The target is IstB, a bacterial ATP-binding protein.

Target sequence: MPSHHNILIVGPCGTGKTFLACALAHKACLSGYTSLYCRVGRLLSELQLGKGDGQYSKRMTELAKTDVLILDDFGLSPLTEDHQRDLLEILDDRHDKHSTIVTSQVPIKLWHDCIGNETLADAILDRLVHNSYRVEIKGESMRKARNHIGKDKNSLKEEKTPNPLLVQKSDED

Starting minibinder sequence: QKEQAYYEFIQALAAFARESGESIRFKNPDPKNPNGKPQLEIDLDKLPPEKREKYKKVMEKFRKYLKEQ

Computed backbone of the complex, before any changes:
């Protein structure tokens, strides 16, 4: 990967966030990178259960070394403080080394409240949002995904003259 | 048609990911061959039989995509 940017994919349920994340993971695999898809809630629950049988250390090592990690459905359910600490450790181990893709139906501006603990939320978001591309999907996801797939060969030229009626993706902070 | 097969593959993969909740590993098992076929790796020891059948369907669409390239 030419950069270690995170990708934050936000939009309503059913708008193709998981589809896009999986497409990016598969593309990374074609380029020789490793990718790992996880549901955030299940991952964090499994980590807590694994502390009793030694699986925690193995899982944390895998998460730290995978080139592209997908954390799907962030913000779907509340995080305990133990979940928040594990999430922070995962992100800290990956910071400036590997790319993390997060999908969420919650707008990024509300993520601090979804995490809960003020100090842990600050630390987590600093590692997620720093050096990230933000992709917002707004209710036209199927049309947008089809247009992007059908226009891959010519996408650069069409971005020069954006249609004012289309919603554009933003890669800025 | 190539784009349709790819779309169907990724759509099936995403549906499997959301329905199963299982972690999905993407890696090329032969990293020395950059043109080698990519593979999807799931821990089958933890995958109940009904989820294995859905995973097989995902792999069928993956093979269709590869043939149409």
């Amino acid at each position: 990967m030419p950069s270690h940017h995170n990708i934050l994919i936000v939009g309503p349920c059913g708008t193709g966030k998981t589809f896009l994340a999986c497409a990016l993971a598969h593309k990374a695999c074609l380029s020789g990178y490793t990718s790992l898809y996880c549901r955030v809630g299940r991952l964090l629950s499994e980590l807590q259960l694994g502390k009793g049988d030694g699986q925690y250390s193995k899982r944390m090592t895998e998460l730290a070394k995978t080139d592209v990690l997908i954390l799907d459905d962030f913000g779907l359910s509340p995080l305990t403080e133990d979940h928040q600490r594990d999430l922070l450790e995962i992100l800290d181990d990956r910071h400036d080394k590997h790319s993390t893709i997060v999908t969420s139906q919650v707008p990024i501006k509300l993520w601090h409240d979804c995490i809960g603990n003020e100090t842990l939320a600050d630390a987590i978001l600093d590692r997620l949002v720093h050096n990230s591309y933000r992709v917002e999907i707004k209710g036209e996801s199927m049309r947008k995904a089809r247009n992007h797939i059908g226009k891959d060969k010519n996408s650069l030229k069409e971005e020069k003259t954006p249609n004012p009626l289309l919603v554009q993706k933003s890669d800025e902070d | 048609q190539k784009e349709q097969a790819y779309y169907e593959f990724i759509q099936a993969l995403a549906a499997f990911a959301r329905e199963s909740g299982e972690s999905i590993r993407f890696k090329n098992p032969d990293p020395k061959n950059p043109n080698g076929k990519p593979q999807l790796e799931i821990d089958l020891d933890k995958l109940p039989p009904e989820k294995r059948e859905k995973y097989k369907k995902v792999m069928e669409k993956f093979r269709k995509y590869l043939k149409e390239q």

All structures and binding effects described here come from computation, and none is an experimental measurement.

The first variant puts glutamine in place of the binder's Phe26, which is predicted to be severely damaging. Phe26 sits on the binder's first strand, resting its ring against the target's Ala25, His26, Cys29 and Ser35 while its backbone hydrogen bonds to that of Ser35. With glutamine, no reliable bound arrangement emerges, so there are no new contacts to inspect. A polar amide is probably a poor occupant for this largely nonpolar patch.

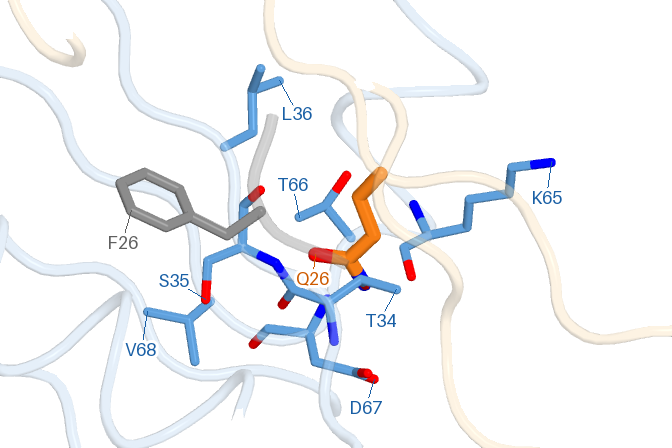
Glutamine (orange) in place of Phe26 (gray), with the variant overlaid on the earlier pose and target residues including Thr34, Ser35 and Leu36 in blue. The close-ups each come from a single predicted structure, whose polar contacts are dashed; the discussion ignores those that don't recur across predictions.

Methionine in place of the same Phe26 is predicted to be tolerated, with no real change in binding. It keeps the backbone hydrogen bond to the target's Ser35 and still lies against Ala25, though it loses the packing with His26 and Cys29. The position seems to need a hydrophobic side chain more than an aromatic ring. The starting sequence remains the best design so far.

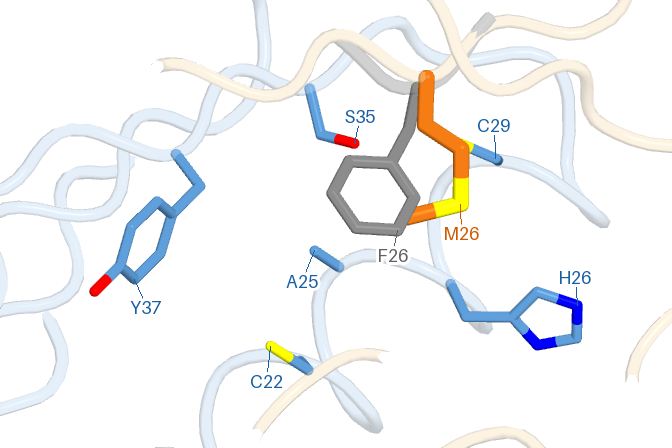
Methionine in place of Phe26, near the target's Ala25, His26, Cys29 and Ser35.

Proline in place of Glu3, together with threonine in place of Ala17, is expected to reduce affinity. Both sit in the binder's first helix. Glu3 touches the target's Ile149, whereas proline finds no lasting partner. Threonine lies against the target's Tyr37 just as alanine does, and the binder's Asn28 gains a hydrogen bond to the backbone of the target's Cys29. Proline and threonine are both poorer helix formers than the residues they replace, which may be the cost, but either swap could be responsible.

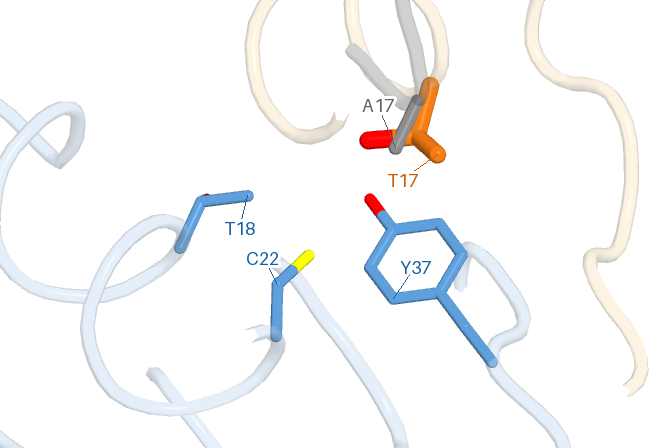
Threonine in place of Ala17, with the target's Thr18, Cys22 and Tyr37.

With leucine in place of Glu22, in the loop after the first helix, binding is predicted to improve. The glutamate forms a salt bridge with the target's Arg42, while leucine only grazes Arg42 and Tyr37. Elsewhere, the binder's Lys46 gains a salt bridge with the target's Glu46, and the binder's Lys51 is no longer close to the like-charged Arg42. The binder's Leu13 and Pro38 lose their packing on the target's Cys22 and Cys29, respectively. The benefit may come from the rearranged charges, since leucine itself adds little contact. This becomes the best design so far.

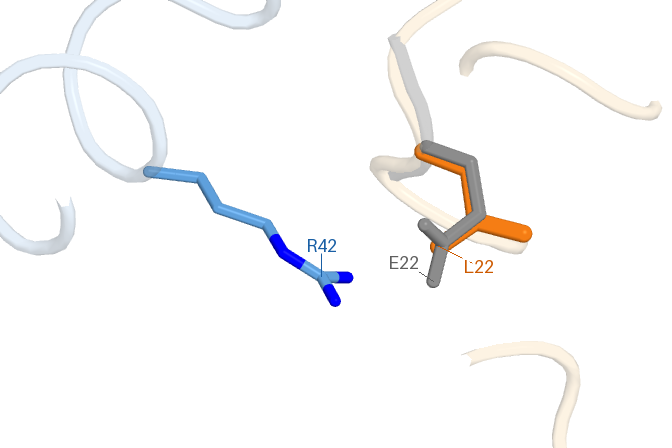
Leucine in place of Glu22, beside the target's Arg42.

The next variant has glutamate in place of Ser23 and methionine in place of Phe26, a pair expected to enhance affinity. In the loop, Ser23 hydrogen bonds to the target's Arg59. Glutamate turns that into a salt bridge and is long enough to lie against the target's Leu36 and Cys38, although it also approaches the negative Glu46. Met26 now reaches the target's Ala25, His26 and Cys29 and keeps the backbone bond to Ser35. The binder's Leu13 regains the target's Cys22, and its Ala17 adds a backbone hydrogen bond with the target's Arg39. Methionine alone was neutral earlier, which hints at the glutamate, but Glu23 is not tested separately. Both swaps are carried forward.

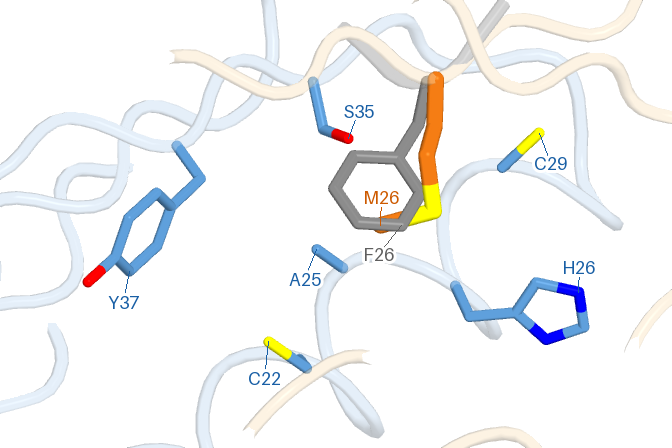
Methionine in place of Phe26, with the target's Ala25, His26, Cys29 and Ser35 around it.

Asparagine in place of Glu23, combined with glutamine in place of Arg25, is predicted to impair binding badly. Asn23 manages a hydrogen bond to the target's Arg59 but gives up the salt bridge and the packing on Leu36 and Cys38. On the first strand, Arg25 lies against the target's Leu36 and pairs with Glu62, despite the nearby positive Arg59. Glutamine hardly reaches Ser35, Leu36 or Glu62. The binder shifts on the target, and its Ala17 loses the bond to Arg39. Complementary charges and long side chains seem valuable along this stretch, though the two losses cannot be weighed separately.

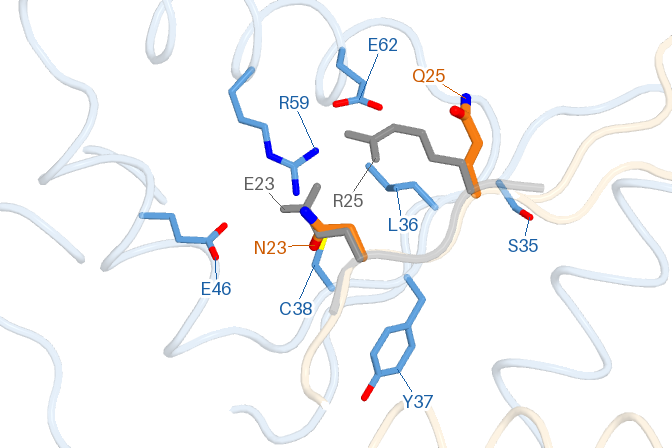
Asparagine in place of Glu23 and glutamine in place of Arg25, near the target's Leu36, Cys38, Arg59 and Glu62.

Valine in place of the loop residue Gly21 is expected to hurt. Glycine only skims the target's Arg39 and Arg42, and valine presses against both. However, the binder's Leu13 loses the target's Cys22, and the binder's Arg18 ends up near the like-charged Arg39. Glycine can adopt backbone angles that a branched residue resists, so strain at the helix exit may outweigh the added contact.

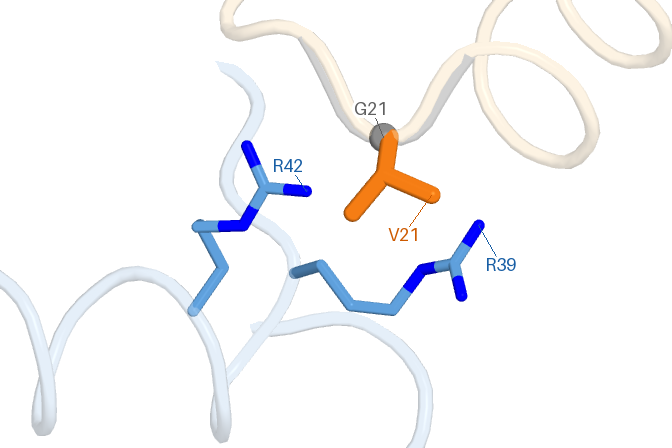
Valine in place of Gly21, next to the target's Arg39 and Arg42.

Putting valine in place of Tyr7, in the first helix, is predicted to leave affinity about where it is. The tyrosine ring rests on the target's Phe19, which the shorter valine scarcely reaches, and the binder's Arg18 again sits near the target's Arg39. This ring contact appears dispensable, perhaps because the binder's Ile10, Gln11 and Ala14 also cover Phe19. The best design so far keeps its tyrosine.

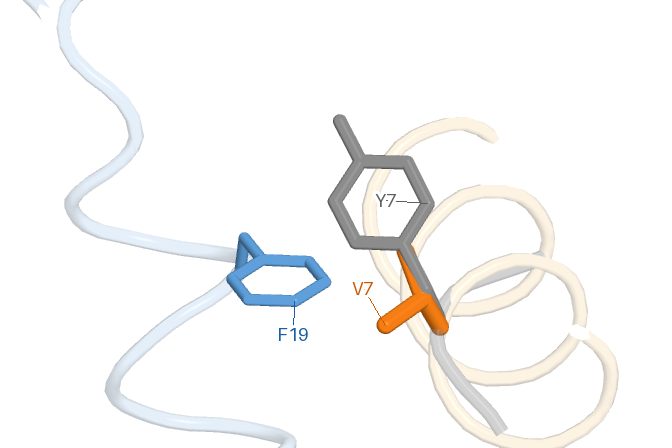
Valine in place of Tyr7, with the target's Phe19.

Serine in place of Gln1 is predicted to be advantageous. Neither residue makes a lasting contact with the target from the binder's N-terminus, and the only change at the interface is that the binder's Arg18 lies near the target's Arg39. The contacts do not explain the gain. Ser1 joins the best design so far.

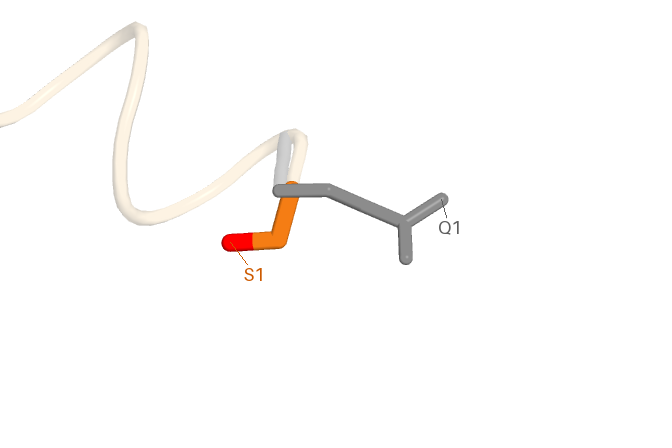
Serine in place of Gln1, with the old binder overlaid on the new pose and no target residue near enough to show.

Glutamate in place of Tyr6, along with threonine in place of Pro29, is expected to help. In the first helix, Tyr6 leans on the target's His26. Glutamate keeps that packing and adds a hydrogen bond, a natural pairing for a carboxylate and a histidine ring. The binder's loop position 29 has no stable contact with either side chain. Meanwhile, the binder's Ala14 gains packing on the target's Cys22, and Asn28 bonds to the backbone of the target's Cys29. The binder's Phe9, Leu13 and Met26 lose touch with the target's His26, Cys22 and Ala25, respectively. The new bond to His26 is a plausible contributor, but neither swap is isolated. Both are kept.

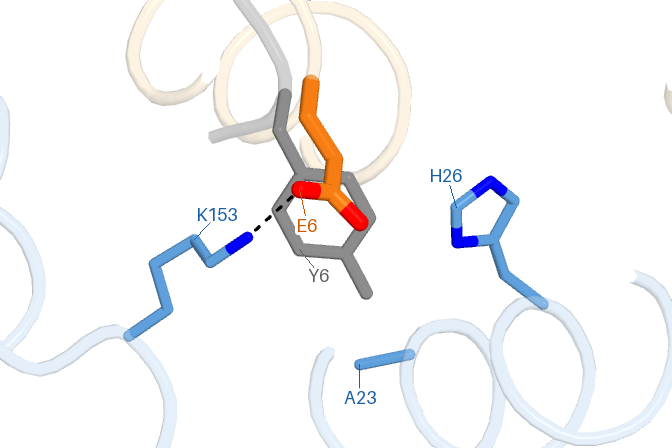
Glutamate in place of Tyr6, near the target's Ala23, His26 and Lys153.

Proline in place of Arg18, late in the first helix, is predicted to impair binding. The arginine lies against the target's Thr18, makes a backbone hydrogen bond with Arg39 and forms salt bridges with Asp72 and Asp73. Proline keeps the Thr18 and Arg39 contacts but cannot pair with the aspartates. The binder's Ala14 also loses the target's Cys22, and Ala17 loses its bond to Arg39. Proline has no backbone NH to continue the helix, so local distortion may matter more than the missing charge.

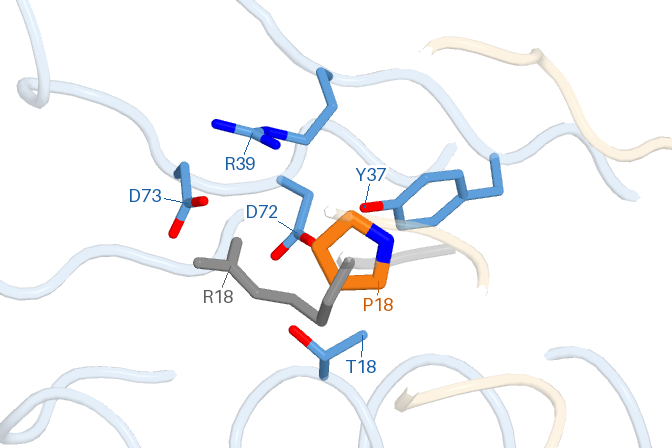
Proline in place of Arg18, with the target's Thr18, Arg39, Asp72 and Asp73.

A variant with tyrosine in place of Arg18 and proline in place of Glu23 is expected to reduce affinity sharply. No trustworthy model of the complex is obtained. The swaps remove the side chains that pair with the target's Asp72, Asp73 and Arg59, and proline restricts the backbone just before the strand that runs along the target. This variant alone cannot show which change matters.

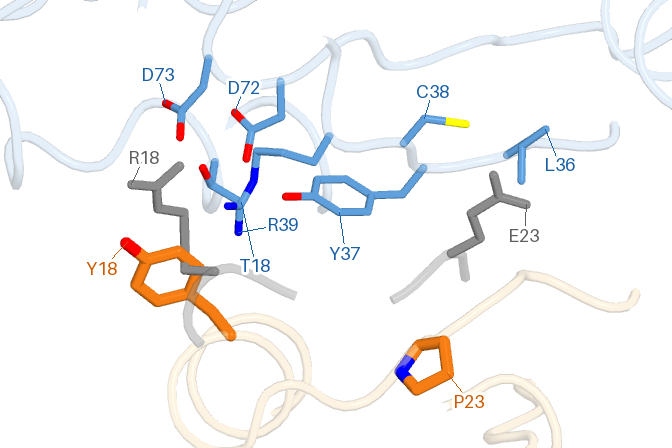
Tyrosine in place of Arg18 and proline in place of Glu23, overlaid on the earlier pose near the target's Thr18, Leu36, Cys38, Asp72 and Asp73.

Tyrosine in place of Ala14 is predicted to be damaging. From the first helix, the alanine methyl nestles among the target's Thr18, Phe19 and Cys22. Tyrosine still touches Thr18 and Phe19 but loses Cys22, which suggests that a bulky ring cannot settle into so close a fit.

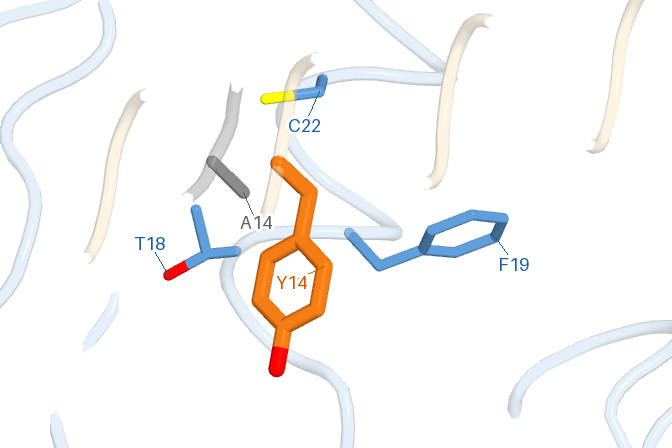
Tyrosine in place of Ala14, against the target's Thr18, Phe19 and Cys22.

With proline in place of Ala14 and lysine in place of Arg18, a large drop in affinity is predicted. The local contacts barely change: Pro14 still meets the target's Thr18, Phe19 and Cys22, and Lys18 keeps the Thr18 packing, the backbone bond with Arg39 and the salt bridges to Asp72 and Asp73. Elsewhere, the binder's Ala17 loses its bond to Arg39, and Pro31 loses the target's Gly32. These changes hardly account for so large an effect. A proline within the helix is a likely suspect, but it is not tested alone.

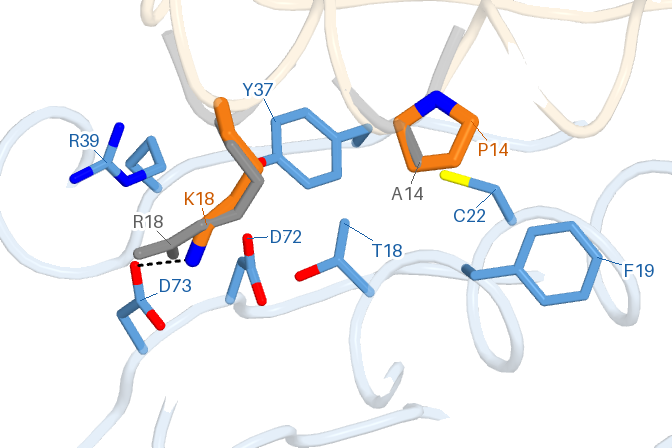
Proline in place of Ala14 and lysine in place of Arg18, near the target's Thr18, Phe19, Cys22, Asp72 and Asp73.

On its own, tyrosine in place of Arg18 is predicted to be tolerated, neither helping nor hurting. It gives up the target's Thr18, Asp72 and Asp73, but keeps the backbone bond with Arg39 and lies against that residue without the repulsion an arginine brings. The binder's Ala17 loses its own bond to Arg39. The salt bridges thus appear replaceable, which fits a backbone explanation for Pro18. It also points to Pro23, alone or combined with tyrosine, as the problem in the earlier pair. Arg18 stays.

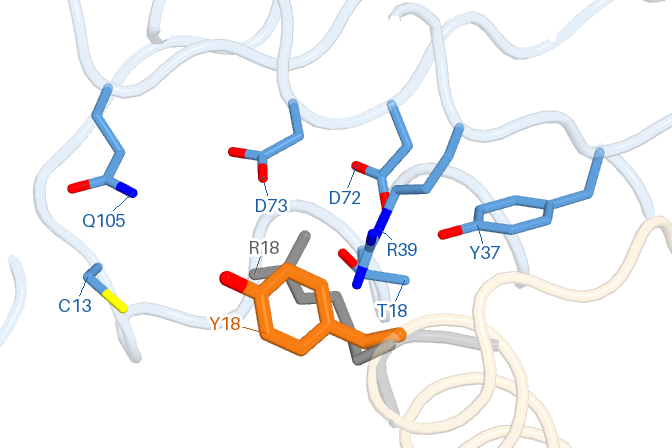
Tyrosine in place of Arg18, with the target's Thr18, Tyr37, Arg39, Asp72 and Asp73.

Alanine in place of Glu68 is expected to make no appreciable difference to binding. The position is at the end of the binder's second helix, where neither side chain engages the target, and alanine suits a helix well. The swap is not kept.

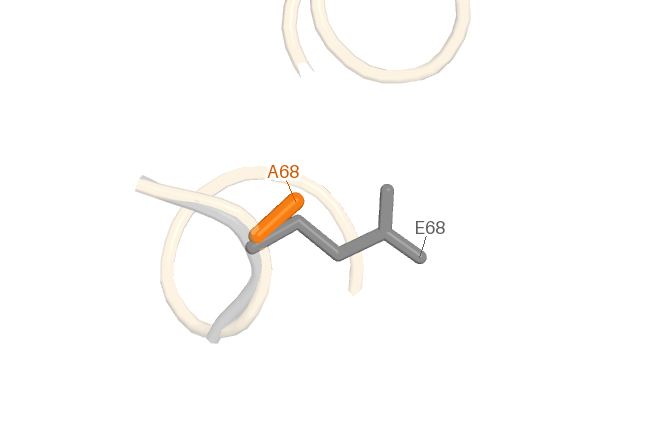
Alanine in place of Glu68, with no target residue near enough to show.

The best design overall carries Ser1, Glu6, Leu22, Glu23, Met26 and Thr29. It is predicted to bind far better than the starting design, and its interface is modelled with confidence.

Final sequence: SKEQAEYEFIQALAAFARESGLEIRMKNTDPKNPNGKPQLEIDLDKLPPEKREKYKKVMEKFRKYLKEQ

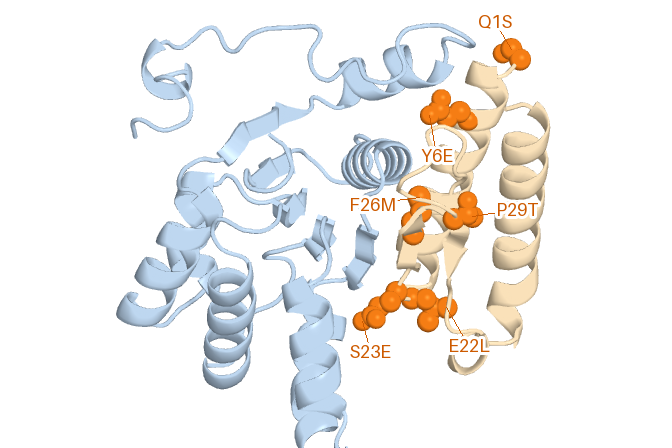
The final complex, with the target in pale blue, the binder in pale orange and the side chains that differ from the start as orange spheres.

For this target, the predictions favor a binder that lays a helix across the target's Thr18, Phe19, Cys22, Ala23 and His26 and pairs a strand, through the backbone of binder positions 24 and 26, with the target's Tyr37 and Ser35. In the helix, Ile10 supplies hydrophobic packing, position 14 does best with a small alanine, and the favored design has a glutamate at 6 bonding to the target's His26. Position 7 accepts valine, and position 18 accepts arginine or tyrosine. In the loop and strand, the predictions favor glycine at 21, leucine over glutamate at 22, and a sizeable hydrophobic residue, phenylalanine or methionine, at 26. They also favor keeping the binder's Glu23 and Arg25 opposite the target's Arg59 and Glu62.

The predictions argue against a polar amide at 26, a bulky ring at 14, valine at 21, and neutralizing 23 and 25 together. Every variant that introduces proline into the first helix or the following loop is also predicted to bind worse, although only Pro18 is tested alone.